The site addressed here, on a DnaJ domain-containing protein from Myxococcia, poses a problem of mixed chemistry. Small nonpolar side chains lie among acidic and basic ones on a mostly helical surface, so a binder has to cover the former without burying the latter unpaired. The binder is a nanobody. All structures and binding effects described here are computed, not measured.

Target sequence: MSRKKSAYEVLGIASGADDAEIRQAYRRLAGRAHPDRHDADADASADAHERFLEIKAAYEVLIDPVRRTAHDEDPEGVLAAEQYRERRRAQIRRRRNRLRKLYDDRT

Starting nanobody: QVQLQESGGGLVEAGGSLRLSCLGSGLADGIFLNGWFRQAPGKEREFVASISKGSGYTNYADSVKGRFTISRDNAKNTVYLQMSSLKPEDTAVYYCAGYDFDFGTVWGQGTQVTVSS

Backbone model:
Amino acid sequence: MSRKKSAYEVLGIASGADDAEIRQAYRRLAGRAHPDRHDADADASADAHERFLEIKAAYEVLIDPVRRTAHDEDPEGVLAAEQYRERRRAQIRRRRNRLRKLYDDRT
Amino acid sequence: QVQLQESGGGLVEAGGSLRLSCLGSGLADGIFLNGWFRQAPGKEREFVASISKGSGYTNYADSVKGRFTISRDNAKNTVYLQMSSLKPEDTAVYYCAGYDFDFGTVWGQGTQVTVSS
């Protein structure tokens, strides 16, 4: 049986956490997971990037009262939707940055 | 297209009451109409109240506790905000909000509430 993960579990905090606890957990976890804090190893950097996106999605869900209310009714569904949007935004940013570098190198 | 439509705003004297309504239309499966926010001129939008769809659990900003009541009618896909003991500080545009799995947080157009002293 698969275990369903909530945004609280991703941040390692209790379901009754207040905004201060949520922000503190995010700062600690995002700092550890940030890609700039890992070796140039591509595998380690990719894993760190995925953890950062997961942590960010959980934070965005819990710090917004609308999203938190929806999440508390359907934790897996809402968290998955937010994680998908975070991954897509990151993918678009990477593609844009790569294209900009290729354009700049032409000149 | 998901749309949220607020109604019930207006001009009211201090101490008076208003009831705001928020009707959702064009909803895809999984949208939750679940909150009210407000924005006064020159200020950031702030949380007012939320209500869970299933359990009906409510949450309120400290500034409105005891004066405002959020409720929902799931059969009508409508969320309400009963405002009582209104103060000039409650003057703002009131927005309802919902969550959609495809679009995230969805906002209504807003309804103006003006409380005269």

Numbering is sequential along each chain and follows no antibody scheme. Each mutant is compared with its parent, the best design up to that point.

The first mutant is Tyr99Phe, in CDR3. The tyrosine rests against target Arg67, Ala70 and Val78 and hydrogen-bonds to Glu82 and Arg85. The mutant is predicted to be a far worse binder than the parent and is dropped. No reliable pose emerges. Since only the hydroxyl is removed, its hydrogen bonding probably helps anchor the loop.

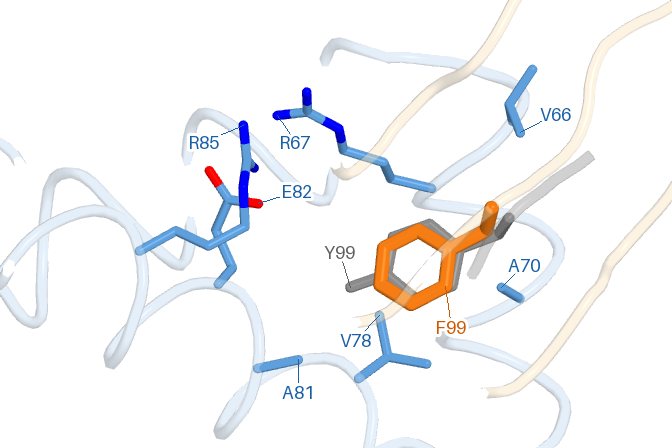
Tyr99Phe with target Arg67, Ala70, Val78, Glu82 and Arg85, showing the old side chain in gray, the new one in orange and target residues in blue. Here and below, any dashes link polar atoms that lie close in one sampled model; some don't hold up in repeat predictions, and the text doesn't count them.

Ser52Val alters a CDR2 residue that lies against target Glu73. Benchmarked against the parent, it ranks higher for predicted binding and becomes the new parent. Valine keeps that contact, while binder Phe32 gains Glu73 and Asp74 and binder Leu33 gains Glu73. Three binder-to-target contacts lapse: Phe47 to Pro65, the Gly54 backbone to Glu73, and Tyr99 to Glu82. Valine may suit the glutamate's nonpolar stem and settle CDR1 closer to the target.

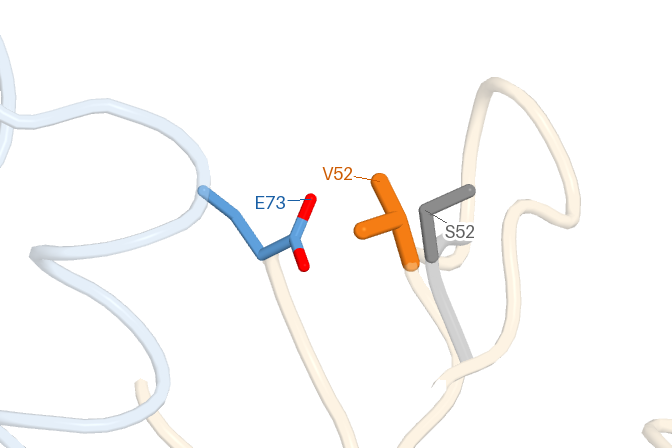
Ser52Val beside target Glu73, with the old binder laid onto the new pose.

Leu33Asp/Ser50Asn replaces a CDR1 leucine that touches target Thr69 and Glu73, and a CDR2 serine that grazes Thr69. Placed in the parent, the pair shifts predicted binding very unfavorably and is discarded. The complex cannot be modelled with confidence. Repulsion between the new aspartate and Glu73 is plausible, although Asn50 may share the blame.

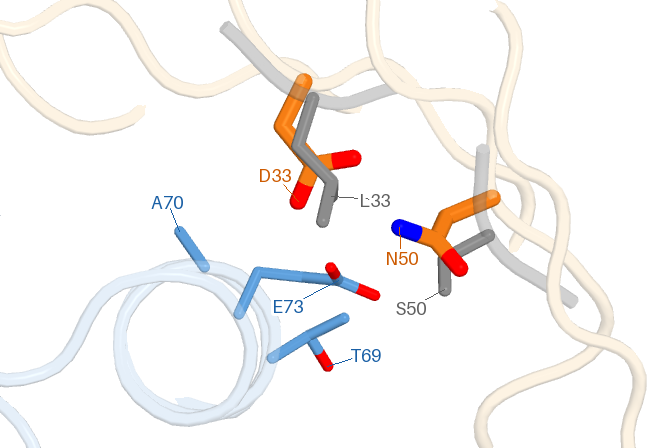
Leu33Asp/Ser50Asn with target Thr69, Ala70 and Glu73.

In Asn59His/Thr105Arg, the outgoing CDR2 asparagine hydrogen-bonds to target Glu73, and the CDR3 threonine hydrogen-bonds to Asp64 and touches Val66. Following these substitutions, the nanobody is expected to bind more weakly, so the parent stays. His59 finds no stable partner, and binder Leu33 loses its contacts, though Asn34 and Phe47 regain theirs. Arg105 forms a salt bridge with target Asp64 but sits near the like charge of Arg67. Either that repulsion or the lost bond to Glu73 could be responsible.

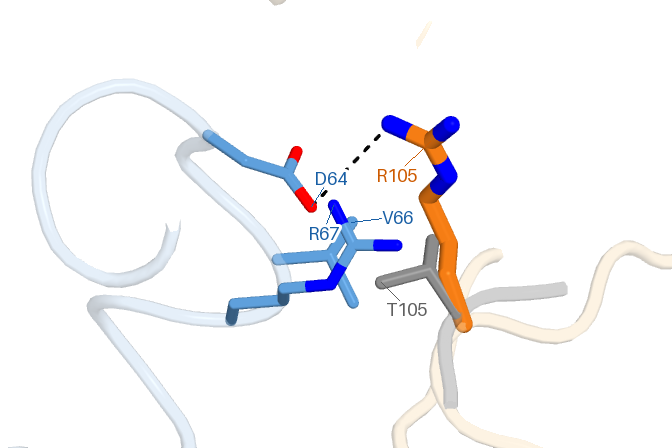
Thr105Arg with target Asp64, Val66 and Arg67.

Leu33Gln/Val52Arg/Tyr57His/Phe101Leu spans all three CDRs. The first three original residues touch target Glu73, with Leu33 also reaching Thr69. Phe101 covers target Gly77 and Val78, and its backbone hydrogen-bonds to Arg85. This mutant is modelled as a far worse binder and is set aside. It has no dependable pose, so reduced nonpolar packing is only one possible cause.

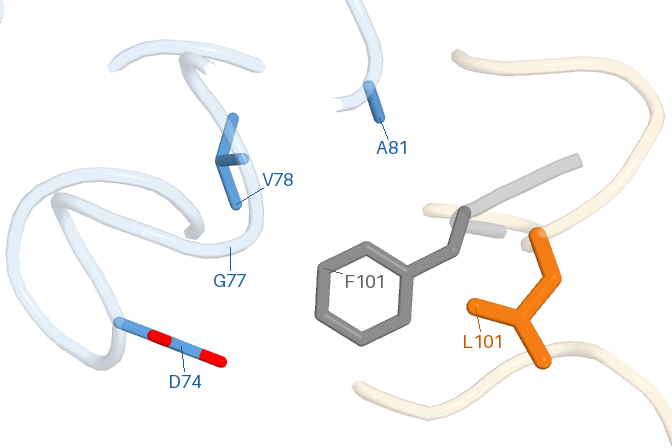
Phe101Leu, laid onto the parent's pose, with target Asp74, Gly77, Val78 and Ala81.

Phe101Tyr adds a hydroxyl to that CDR3 ring over target Gly77 and Val78. It ranks about equally with the parent for computed binding and is not adopted. Tyrosine preserves the old contacts, reaches target Ala81 and hydrogen-bonds to Asp74. The new bond may only repay the cost of taking both polar groups out of water.

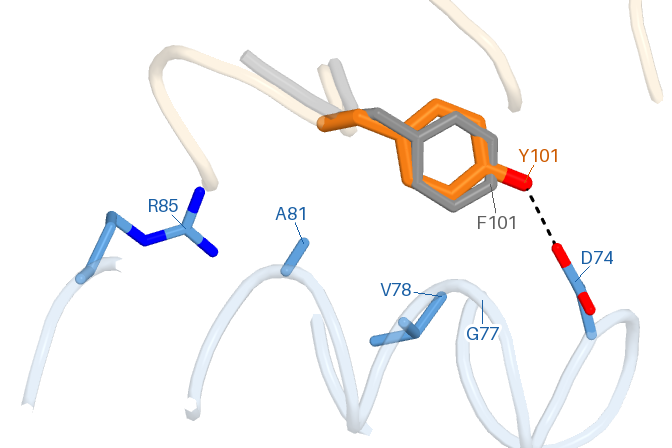
Phe101Tyr with target Asp74, Gly77, Val78, Ala81 and Arg85.

Tyr57Arg/Phe103Ile exchanges a CDR2 ring resting on target Glu73 and a CDR3 ring that only brushes Arg85. The pair shifts predicted binding favorably, and both substitutions are carried forward. Arg57 makes a salt bridge with Glu73, while Ile103 remains marginal. Charge pairing is an appealing explanation, but neither substitution is tested alone.

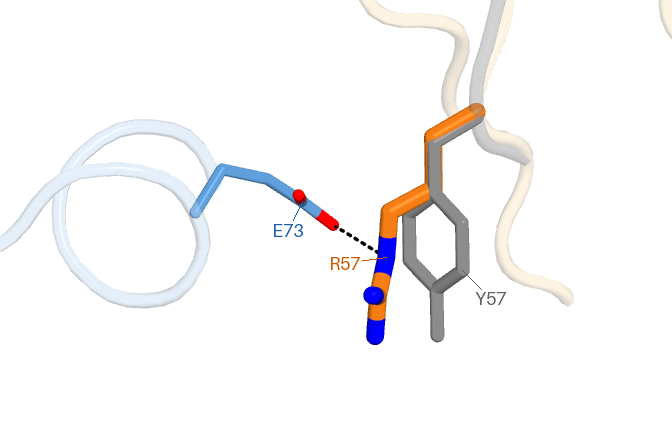
Tyr57Arg beside target Glu73.

Next comes Phe32Leu/Leu33Asn/Val52Lys/Ile103Phe. In the parent, Phe32 lies on target Ala70, Glu73 and Asp74, Leu33 on Thr69 and Glu73, and Val52 on Glu73, while Ile103 skims Arg85. After these changes the nanobody is expected to bind far more weakly, and none is kept. No credible pose is found. Disruption of the nonpolar group at binder positions 32, 33 and 52 is a reasonable inference, though the individual effects cannot be separated.

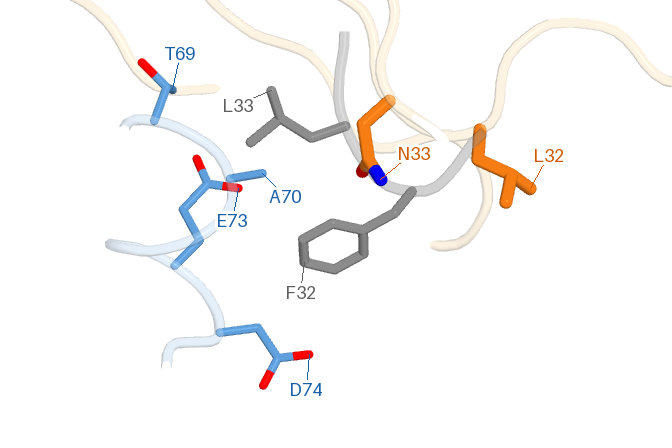
Phe32Leu/Leu33Asn with target Thr69, Ala70, Glu73 and Asp74.

Phe101Tyr returns in the parent that now carries Arg57 and Ile103, where the phenylalanine still covers target Gly77 and Val78. The mutant is predicted to be about as good a binder as the parent, which is retained. The contacts with target Asp74 and Ala81 reappear, and binder Leu33 picks up Ala70. A longer list of contacts evidently need not improve a prediction.

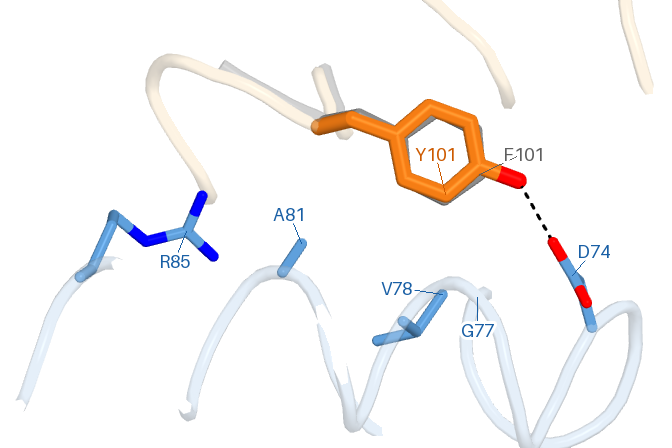
Phe101Tyr among target Asp74, Gly77, Val78, Ala81 and Arg85.

Leu33Tyr/Val52Arg/Asn59Lys/Phe101Glu changes three residues that contact target Glu73, along with the ring over Gly77 and Val78. Against the parent it ranks lower for predicted binding and is dropped. Tyr33 lies on target Thr69, Ala70 and Glu73, Arg52 forms a salt bridge with Asp74, and Lys59 touches Glu73 without the former hydrogen bond. Glu101 merely grazes Arg85, and binder Phe32 loses its packing. The loss of both phenylalanines' contacts probably outweighs the polar gains, which include hydrogen bonds from binder Tyr99 and Thr105.

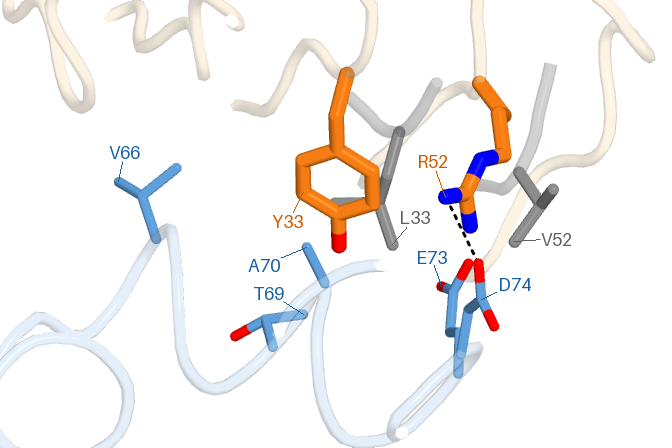
Leu33Tyr/Val52Arg with target Thr69, Ala70, Glu73 and Asp74.

Arg57Ser/Asp102Glu replaces the arginine paired with target Glu73 and a CDR3 aspartate at the fringe of Arg85. In the parent, it leaves modelled binding roughly where it was and is not taken up. Ser57 hardly reaches Glu73, and Glu102 makes a backbone hydrogen bond to Arg85. Either the salt bridge is worth little or the second substitution offsets its loss.

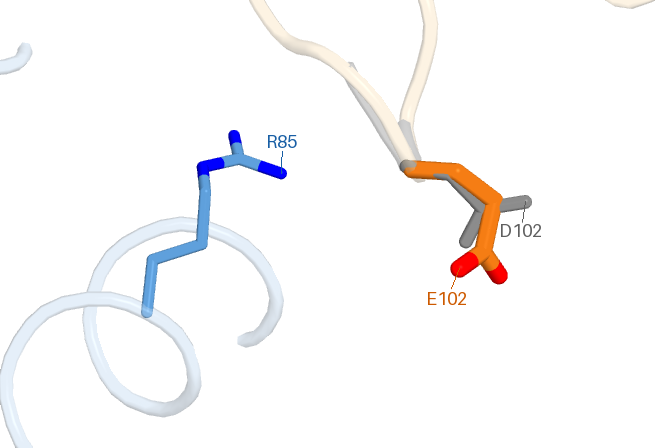
Asp102Glu beside target Arg85.

Ile31Leu/Gly98Ile/Asp102Arg/Thr105Ser combines one CDR1 change with three in CDR3. Ile31 has no lasting target contact, Gly98 and Asp102 just brush Val66 and Arg85 respectively, and Thr105 hydrogen-bonds to target Asp64 and touches Val66. Following these substitutions, the nanobody is predicted to bind more strongly, and all four enter the parent.

Ser105 hydrogen-bonds to both target Asp64 and Arg67, and the Arg102 backbone bonds to Arg85. Leu31 and Ile98 add no appreciable contact. Elsewhere, binder Tyr99 and Trp107 gain hydrogen bonds to Glu82 and Asp64 respectively, and Leu33 reaches Ala70. CDR3 may be better seated overall, but no single substitution can take the credit.

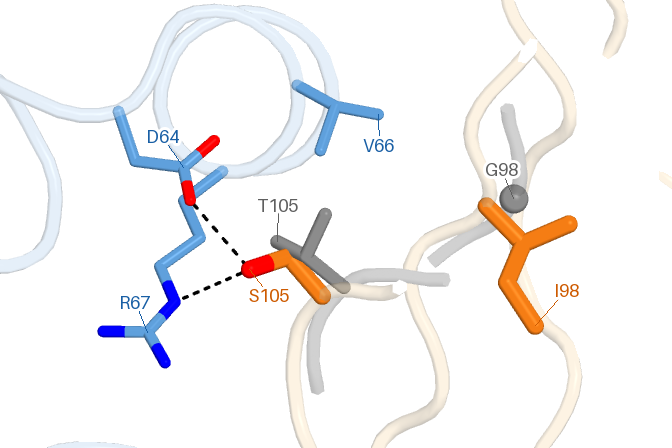
Gly98Ile/Thr105Ser with target Asp64, Val66 and Arg67.

Arg57His/Asp100Met alters the salt-bridge partner of target Glu73 and a CDR3 residue in slight contact with Arg85. The mutant is computed to be about as good a binder as the parent, which stays. His57 hydrogen-bonds to Glu73, Met100 remains peripheral, and binder Trp107 loses its packing against Asp64. This again suggests that position 57 can manage without a full positive charge.

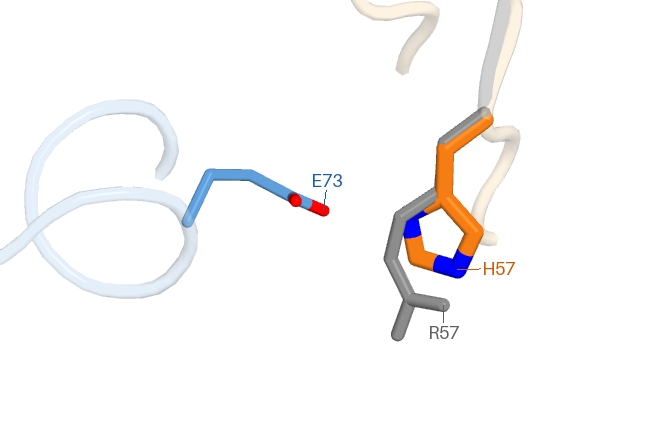
Arg57His beside target Glu73.

Ala97Val enlarges a residue at the base of CDR3 that sits against target Val66. It ranks far below the parent for predicted binding and is rejected. No trustworthy pose remains. The likely reason is steric: two extra methyl groups may crowd Val66 or distort the start of the loop.

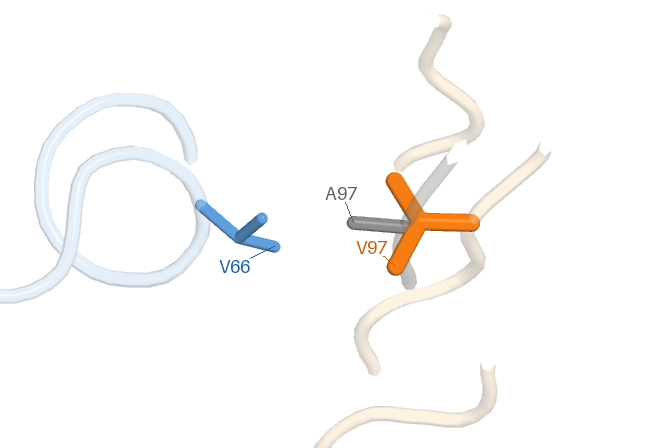
Ala97Val beside target Val66.

Arg57Tyr/Tyr99Arg/Arg102Gly/Ser105Tyr replaces four residues with polar contacts. Arg57 pairs with target Glu73, Tyr99 bonds to Glu82 and Arg85, the Arg102 backbone to Arg85, and Ser105 to Asp64 and Arg67. Together the substitutions shift computed binding very unfavorably, and the parent stands. Without a convincing pose the cause is uncertain, but losing Tyr99 is a strong suspect given Tyr99Phe, and a bulky ring at 105 may add crowding.

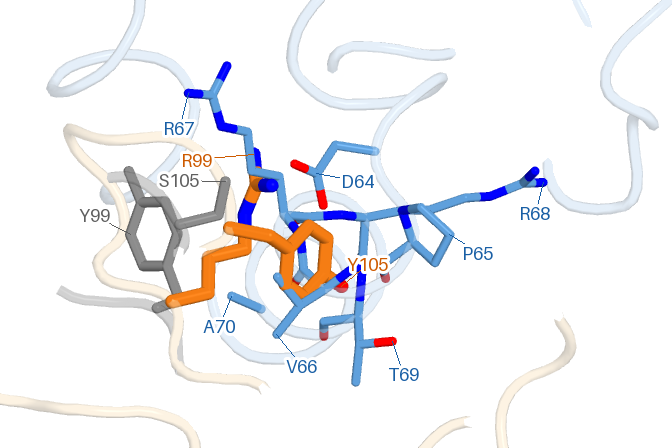
Tyr99Arg/Ser105Tyr, laid onto the parent's pose, with target residues Asp64 through Ala70.

Gly54Arg/Phe101Tyr changes a CDR2 glycine with no persistent target contact and the ring over target Gly77 and Val78. Afterward the nanobody is expected to bind about as strongly as before, and neither substitution is kept. Arg54 finds no steady partner, while Tyr101 again hydrogen-bonds to target Asp74 without apparent benefit.

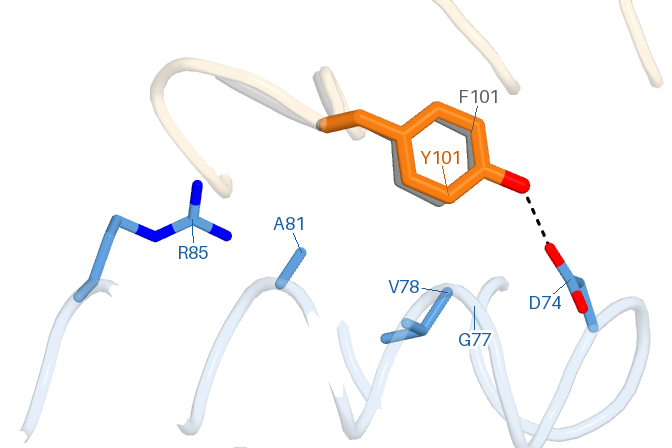
Phe101Tyr near target Asp74, Gly77, Val78, Ala81 and Arg85.

The best design overall is Ile31Leu/Ser52Val/Tyr57Arg/Gly98Ile/Asp102Arg/Phe103Ile/Thr105Ser. It is predicted to bind far better than the starting nanobody, and its interface is modelled with confidence.

Final nanobody: QVQLQESGGGLVEAGGSLRLSCLGSGLADGLFLNGWFRQAPGKEREFVASIVKGSGRTNYADSVKGRFTISRDNAKNTVYLQMSSLKPEDTAVYYCAIYDFRIGSVWGQGTQVTVSS

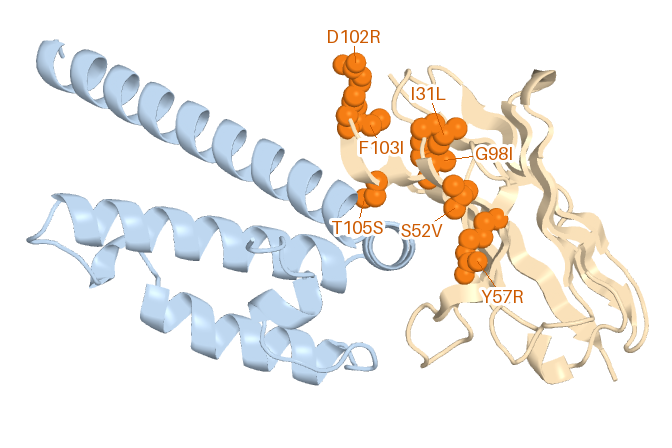
The whole final complex, with the target in pale blue, the binder in pale orange and side chains that differ from the start as orange spheres.

The predictions favor a binder that covers this target's small nonpolar residues with aromatic rings and meets the surrounding charges with hydrogen bonds. Binder position 99 calls for tyrosine, with its ring on target Arg67, Ala70 and Val78 and its hydroxyl available to Glu82 and Arg85. Position 101 accepts phenylalanine or tyrosine over target Gly77 and Val78. Position 97 is best left as a small alanine against target Val66, while framework Phe37 and Trp107 cover Pro65 and Val66.

Along the target stretch from Thr69 to Asp74, the favored designs present nonpolar Phe32, Leu33 and Val52, with Asn59 hydrogen-bonding to Glu73. At binder position 105 they carry a small hydroxyl side chain beside target Asp64 and Arg67. Position 57 appears tolerant of arginine, histidine or serine, and position 102 bonds through its backbone with a side chain of either charge.

The clearest things to avoid are removing the Tyr99 hydroxyl and enlarging Ala97, each tested alone. Evidence from combined substitutions also argues against aspartate or amide side chains at 33, long basic ones at 52, nonaromatic ones at 101 and bulky ones at 105. Despite the many charges on this site, an added salt bridge does not reliably improve predicted binding.